The target is a small MutS-related (Smr) domain-containing protein from an unclassified Candidatus Tokpelaia bacterium.

Target sequence: MVRPFLKHANDLDSYRLNVFDQSLYRKIADGNFHIEARIDLHGLIQEEAHSVLLHFLDVASYSGLRYALVITGKGKGILRRVVPLWLRTYKFRCYINAFKVADRRHGGTGALYIKLRHLQN

The binder is a 76-residue helical minibinder.

Starting sequence: EDVEDLLEKLKEKIEEILNSPRLKGNRSKKIRAALLGGIKWLKEAKKAGISDEIFRRVLKSFLELIERVLKRIKKQ

Predicted starting complex, target first:
């Protein structure tokens, strides 16, 4: 799927990552149910995880969901380190307003909270 | 519940989204394209030899996502 409005790949300021609101992520962690989508990537190879995460966020963003949880896995797995790097790339920035390592209750360093962008049209 | 049952449920829910009278215009096209891309990925991953355990977990993640999308569309 071709991403709409990526006419200017160098226009990274239009898709700048923002600071994740700390009070909001505490509410998510306390079970206030703002997490609307969840995907667990552990066990996937990097190519698979990268592609499926793009499709997952594409659906979630265009559908107007606001918050997602991405589980990368604990321990020495490579996804824990590379997924945050992927989220900073331009391919993901059009879907993502902000992200942060999850609280221990939701997986800690093995998971990420994501605040989704709303994609219009 | 096995892979085929999960795939059938996923297809049914996706069709329900796509047939919703509340889903109109360019938004419908974008959501349709996104859903079809996800399905294509699932089919390609299965052919590439992803384990049934991992594949089932990914399918359940998409099914949960699709059910949330349906609830949101019907709420509007």
């Amino acid at each position: 799927m071709v991403r709409p409005f990526l006419k200017h790949a160098n226009d990274l300021d239009s898709y700048r990552l923002n600071v994740f609101d700390q009070s909001l992520y505490r509410k998510i962690a306390d079970g206030n149910f703002h997490i609307e989508a969840r995907i667990d990537l552990h066990g996937l190879i990097q190519e698979e995880a990268h592609s499926v995460l793009l499709h997952f966020l594409d659906v979630a963003s265009y559908s107007g969901l606001r918050y997602a949880l991405v589980i990368t896995g604990k321990g020495k797995g490579i996804l824990r380190r590379v997924v945050p790097l992927w989220l900073r790339t331009y391919k993901f920035r059009c879907y993502i307003n902000a992200f942060k390592v999850a609280d221990r209750r939701h997986g800690g360093t093995g998971a990420l909270y994501i605040k989704l962008r709303h994609l219009q049209n | 519940e096995d892979v085929e049952d999960l795939l059938e449920k996923l297809k049914e829910k996706i069709e329900e989204i796509l047939n919703s009278p509340r889903l109109k215009g360019n938004r419908s096209k974008k959501i349709r394209a996104a859903l079809l891309g996800g399905i294509k990925w699932l089919k390609e991953a299965k052919k590439a030899g992803i384990s049934d355990e991992i594949f089932r977990r990914v399918l359940k993640s998409f099914l949960e996502l699709i059910e949330r999308v349906l609830k949101r569309i019907k709420k509007q």

The site covers a target helix, from Glu48 to Ser63, and a neighbouring strand and loop, from Ala37 to Leu44. The binder meets it mainly with its second and third helices. All structures and outcomes here are computed predictions, and none was measured. Each step mutates the template, meaning the best design so far, and is compared with it.

## Step 1: positions 30 and 58

What does Lys30Leu + Val58Thr do to the binder? Predicted affinity is essentially unchanged. On helix 2, Leu30 keeps lysine's contact with target Tyr62 but gives up target Pro4. On helix 3, Thr58 only grazes the target, as valine did. The starting design remains the template.

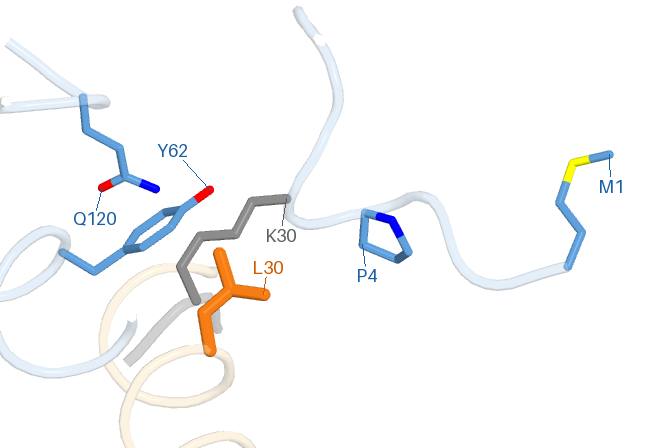
Lys30Leu near target Pro4 and Tyr62, with the old side chain in gray, the new one in orange and target residues in blue. These views use one predicted model apiece and draw its polar contacts as dashes; a bond that most other predictions lack is treated as absent in the text.

## Step 2: position 65

How does Leu65Val, on helix 3, fare? It is predicted to diminish binding sharply. The binder's leucine lies against target Phe56, Val59 and Ala60. Valine keeps the first two and touches the target's own Leu65, but loses Ala60. Shorter and branched closer to the backbone, it probably fills this hydrophobic patch less well.

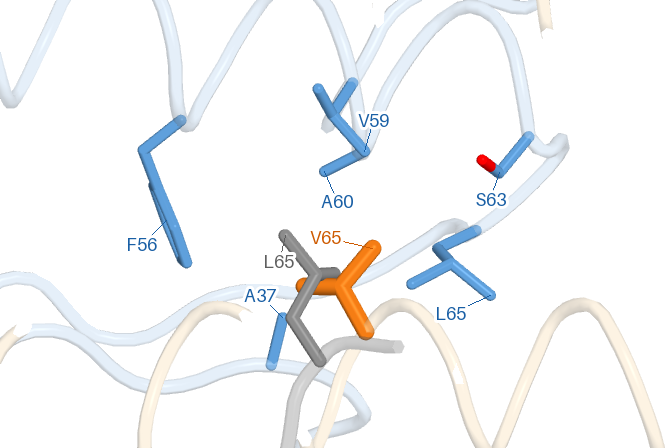
Leu65Val with target Phe56, Val59, Ala60 and Leu65.

## Step 3: positions 27, 30, 54 and 64

What comes of Arg27Lys + Lys30Leu + Ile54Leu + Glu64Asp? The variant scores far below the template and cannot be placed reliably on the target. In the template, Ile54 rests on target Gly43 and Leu44, and Glu64 forms a salt bridge with target Arg38. Changed branching or a shorter acid might upset these, but without a dependable pose the cause stays open.

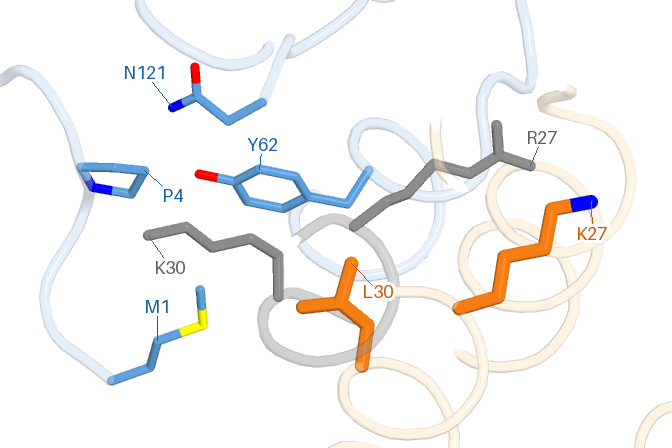
Lys30Leu and Arg27Lys, laid onto the earlier design's pose, near target Pro4, Tyr62 and Asn121.

## Step 4: positions 62 and 65

Where does Phe62Glu + Leu65Met lead? The modelled interface deteriorates greatly. Binder Phe62 covers target Val52, His55 and Phe56, whereas glutamate reaches only His55, with a hydrogen bond. Met65 keeps leucine's partners and adds target Ala37 and Leu65. Putting a charge on a largely nonpolar surface is the likelier problem, though the mutations are not separated.

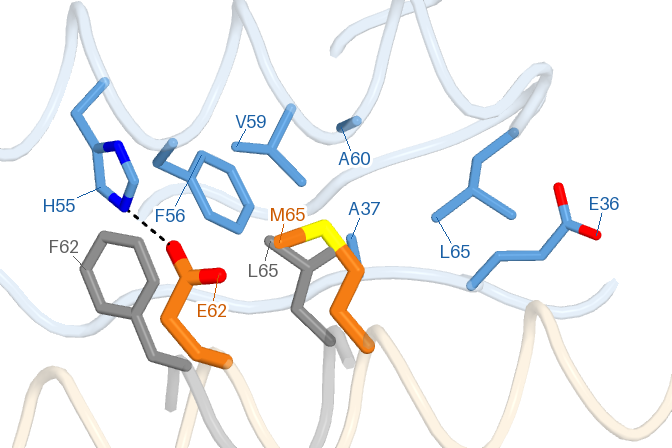
Leu65Met and Phe62Glu with target His55, Phe56, Val59 and Ala60.

## Step 5: positions 37 and 57

What is the effect of Gly37His + Arg57Leu? Predicted affinity is lower. His37, like glycine, hardly meets target His55. On helix 3, Arg57 makes a salt bridge with target Asp40 and a hydrogen bond to the backbone of target His42. Leucine's side chain can do neither, which may explain the decline.

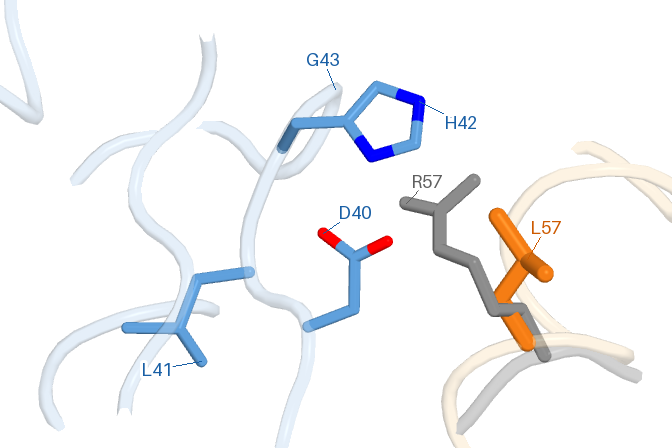
Arg57Leu beside target Asp40 and His42.

## Step 6: position 37

And what about Gly37Asp on its own? The design scores level with the template. Aspartate on helix 2 gains a hydrogen bond to target His55, while binder Trp41 loses its bond to target Ser51. The changes may offset each other, and an exposed hydrogen bond often yields little because water already offers one.

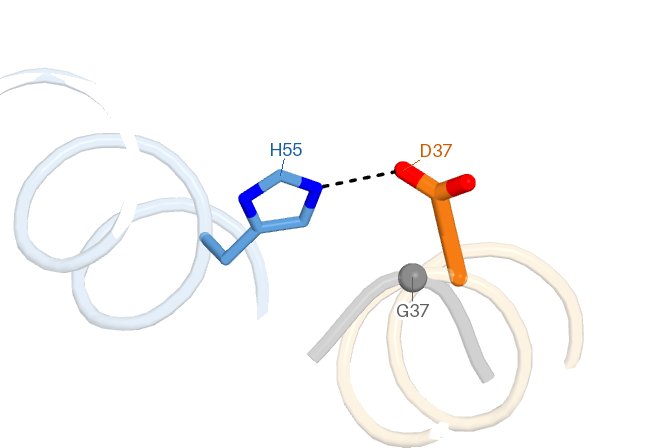
Gly37Asp next to target His55.

## Step 7: positions 38 and 62

How does the binder respond to Gly38Ser + Phe62Val? The pair is expected to reduce affinity. Ser38 only brushes target His55 and Phe56, and Val62 has no lasting contact where phenylalanine had a broad one. Valine is nonpolar but small, which suggests that position 62 needs bulk too, although serine may share the responsibility.

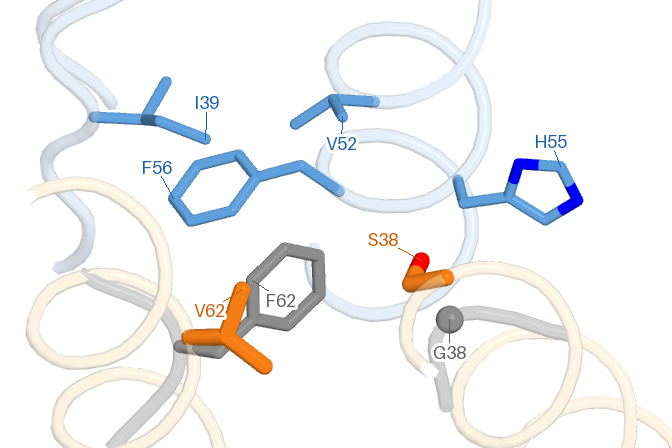
Phe62Val and Gly38Ser with target Val52, His55 and Phe56.

## Step 8: position 34

What happens with Ala34Tyr, on helix 2? Predicted affinity falls steeply. Alanine sits against target Asp58 and Val59. Tyrosine keeps Asp58, reaches target Tyr62 and hydrogen-bonds to target Arg3, but leaves Val59. Binder Ile31 and Trp41 also lose their contacts with target Tyr62 and His55, respectively. The ring probably crowds a spot where the helices approach closely.

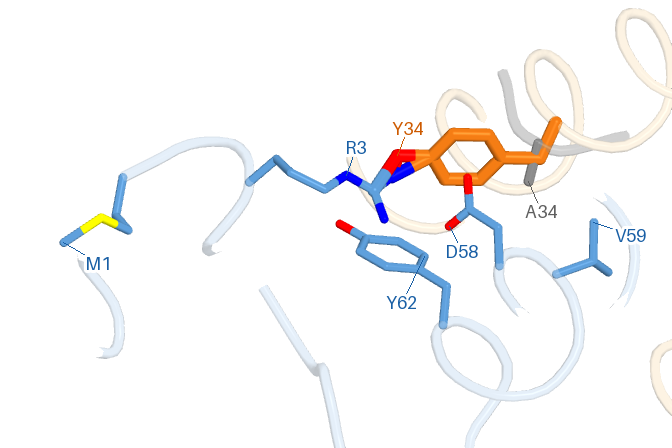
Ala34Tyr among target Arg3, Asp58, Val59 and Tyr62.

## Step 9: positions 26 and 33

What does Asn26Arg + Ala33Arg bring? The pair is predicted to boost binding. Asn26 touched target Asn121, yet neither new arginine on helix 2 holds a consistent contact, so the contacts do not explain the gain. Both mutations are carried forward in the new template.

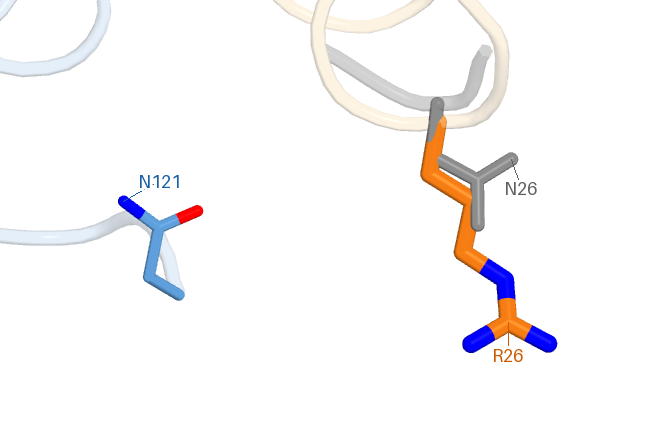
Asn26Arg near target Asn121.

## Step 10: positions 30, 34, 50 and 62

How does Lys30Arg + Ala34Val + Ile50Gly + Phe62Val compare? It scores far below the template. Arg30 stays on target Tyr62, but Val34 trades target Asp58 and Val59 for Ser63. Gly50, in the loop, gives up isoleucine's contacts with target Leu44 and Glu48, and Val62 again lacks a stable partner. Packing is lost in several places, so no single mutation can be blamed.

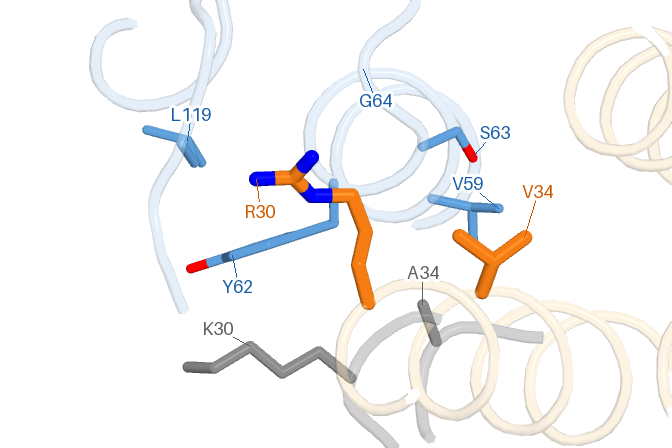
Ala34Val and Lys30Arg near target Val59, Tyr62 and Ser63, with the old binder laid onto the new pose.

## Step 11: positions 35, 37, 57 and 65

What follows from Leu35Pro + Gly37Met + Arg57Gly + Leu65Met? The modelled interface deteriorates, and the binder shifts on the target. Pro35 only skims target Val59, where leucine packed. Met37 finds no regular partner, and Gly57 loses arginine's hydrogen bonds to the backbone of target Asp40 and His42. Met65 keeps its hydrophobic patch. Proline and glycine both tend to destabilize helices, which may add to the cost.

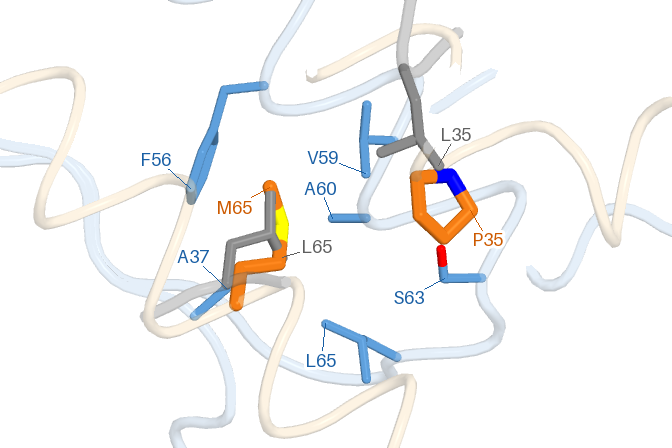
Leu65Met and Leu35Pro with target Phe56, Val59, Ala60 and Ser63.

## Step 12: position 41

What does Trp41Phe change? Predicted affinity stays about the same. On helix 2, tryptophan spans target Glu48, Ser51, Val52 and His55 and hydrogen-bonds to Ser51. Phenylalanine keeps just the packing on Ser51 and His55, so the larger ring and its hydrogen bond seem dispensable. The template keeps tryptophan.

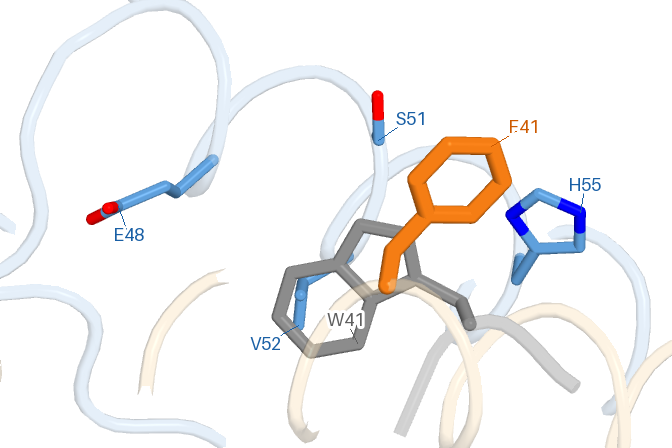
Trp41Phe against target Glu48, Ser51, Val52 and His55.

## Step 13: position 61

How does Ser61Gln, on helix 3, turn out? It scores on a par with the template and is not adopted. Glutamine keeps serine's contact with target Ile39 and extends to target Asp40, hydrogen-bonding to its backbone. The cost of fixing a longer, flexible side chain in place may cancel that gain.

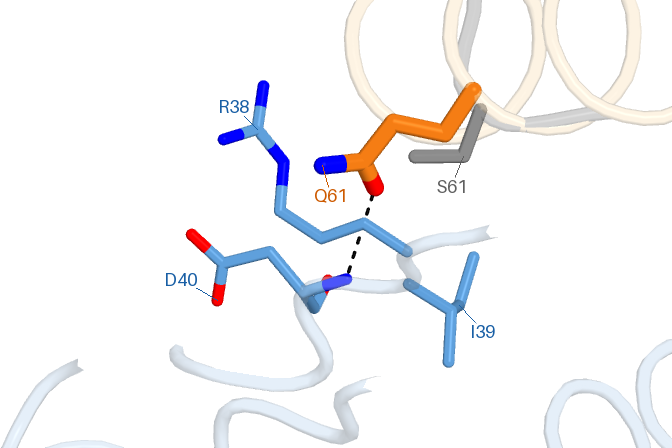
Ser61Gln along target Arg38, Ile39 and Asp40.

## Step 14: position 33

What difference does Arg33Lys make? The modelled interface neither improves nor deteriorates. Both residues are positive, and neither settles against the target here. The position appears to accept either, and arginine stays.

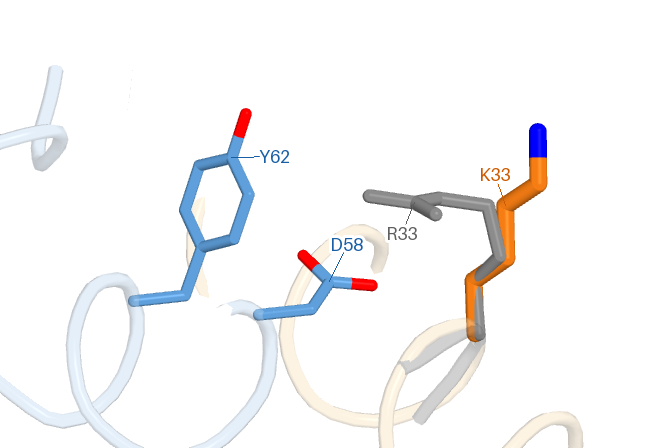
Arg33Lys near target Asp58 and Tyr62.

## Step 15: positions 33 and 57

What results from Arg33His + Arg57Lys? The combination is predicted to diminish binding. His33 makes no persistent contact. Lys57 forms a salt bridge with target Asp40 and keeps the hydrogen bond to the backbone of target His42, but loses the one to Asp40's backbone. Positive charge at 57 may not be enough, though the loss of charge at 33 could also matter.

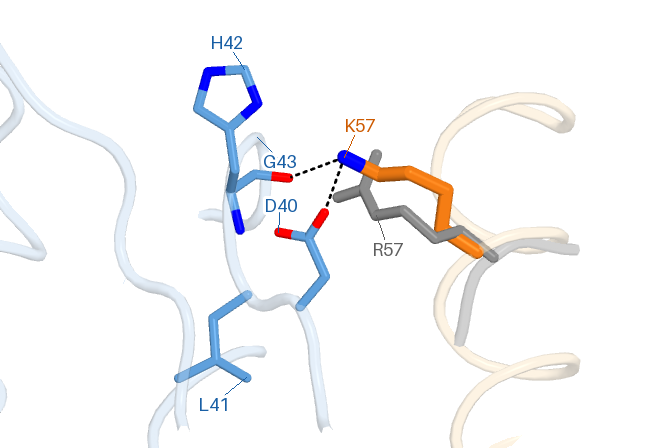
Arg57Lys beside target Asp40 and His42.

## Step 16: positions 30, 31, 57 and 61

Where does Lys30Arg + Ile31Val + Arg57Tyr + Ser61Ala leave the design? Predicted affinity is much lower. Arg30 and Ala61 retain target Tyr62 and Ile39, respectively, but the shorter Val31 scarcely reaches that tyrosine. Tyr57 lies on target Asp40 without arginine's backbone hydrogen bonds. Weaker anchoring on both helices plausibly adds up.

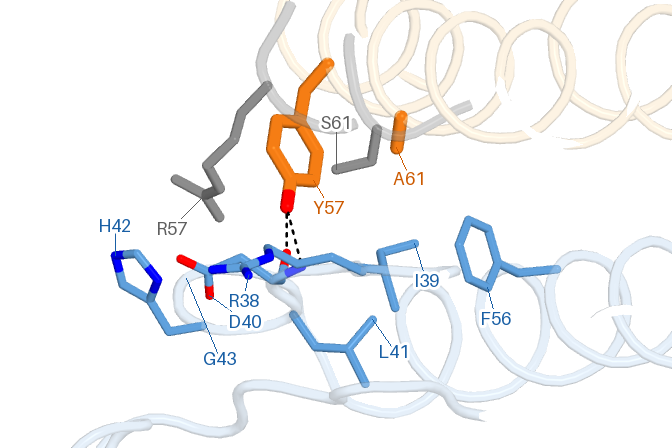
Arg57Tyr and Ser61Ala with target Ile39, Asp40 and His42.

## Step 17: position 57

What does Arg57Gln do by itself? It is expected to enhance affinity. Glutamine keeps the hydrogen bonds to the backbone of target Asp40 and His42. Nearby, binder Ser61 gains a bond to Asp40's backbone, and binder Glu64 pairs with target Arg38.

Leucine, glycine, lysine and tyrosine each lacked one or both of the backbone bonds at 57. The inference is that these matter more than charge, and that a shorter, neutral amide supplies them at less cost. Gln57 joins the template.

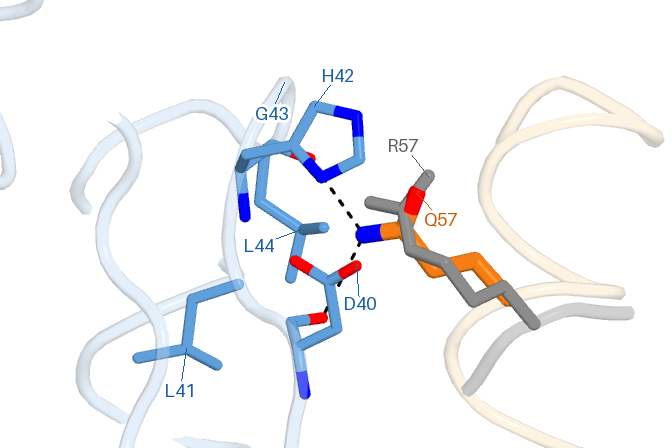
Arg57Gln beside target Asp40, Leu41 and His42.

## Step 18: positions 30, 38, 41 and 45

What is the result of Lys30Asp + Gly38Ala + Trp41Phe + Ala45Leu, all on helix 2? The modelled interface improves, and the set becomes the template. Asp30 still rests on target Tyr62, and Ala38 lightly touches target His55 and Val59. Phe41 packs against target Ser51, Val52 and His55, while Leu45 takes up the contact with target Glu48 that tryptophan gives up.

Leucine may complement the smaller ring, and alanine may steady the helix better than glycine. Trp41Phe alone was neutral in an earlier template, and no mutation here can be credited individually.

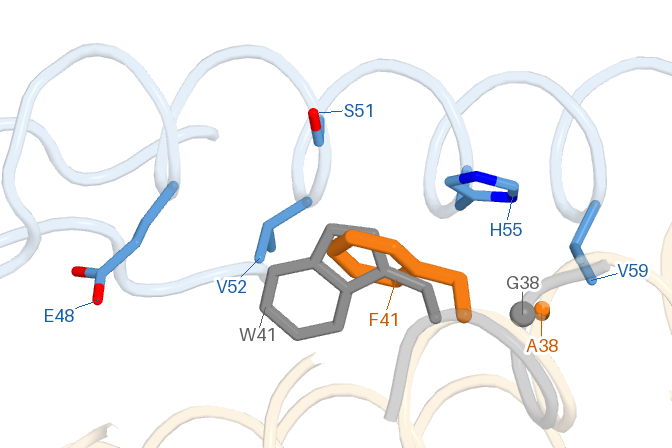
Trp41Phe and Gly38Ala with target Ser51, Val52, His55 and Val59.

## The design and its target

The best design overall comes from step 18 and carries Asn26Arg + Lys30Asp + Ala33Arg + Gly38Ala + Trp41Phe + Ala45Leu + Arg57Gln. It scores far above the start, with a confidently predicted interface in which Arg33 now forms a salt bridge with target Asp58.

Final sequence: EDVEDLLEKLKEKIEEILNSPRLKGRRSKDIRRALLGAIKFLKELKKAGISDEIFRQVLKSFLELIERVLKRIKKQ

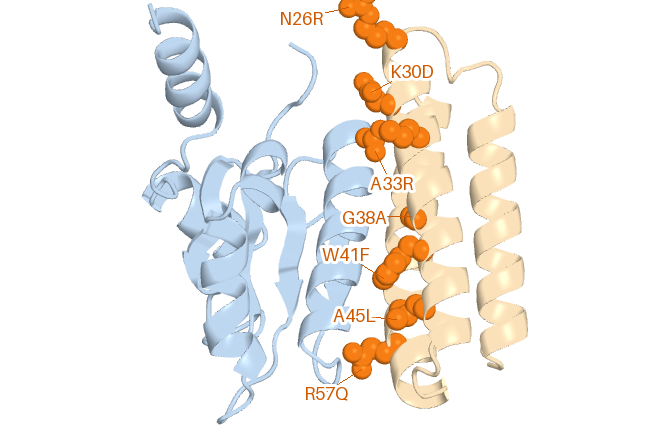
The final complex, with the target in pale blue, the binder in pale orange and side chains that differ from the start as orange spheres.

The predictions favor large hydrophobic side chains on helix 3: Leu65 against target Phe56, Val59 and Ala60, and Phe62 against target Ile39, His55 and Phe56. On helix 2, they favor a small residue at 34, facing target Asp58 and Val59, flanked by nonpolar Ile31 and Leu35. Either aromatic ring tried at 41 serves over target Ser51 and His55, and the best design pairs phenylalanine with Leu45.

Along the target's strand and loop, the predictions favor polar partners, above all Gln57 bonding to the backbone of target Asp40 and His42. Binder Ser61, Glu64, Arg68 and Arg72 add polar contacts in the final model, though their individual worth is not established.

The predictions disfavor valine at 65 and a bulky residue at 34. With less certainty, because the mutations came in groups, they also disfavor a small or charged residue at 62, proline at 35, and side chains at 57 that give up the backbone bonds. Extra hydrogen bonds from positions 37 and 61 bring no predicted gain by themselves.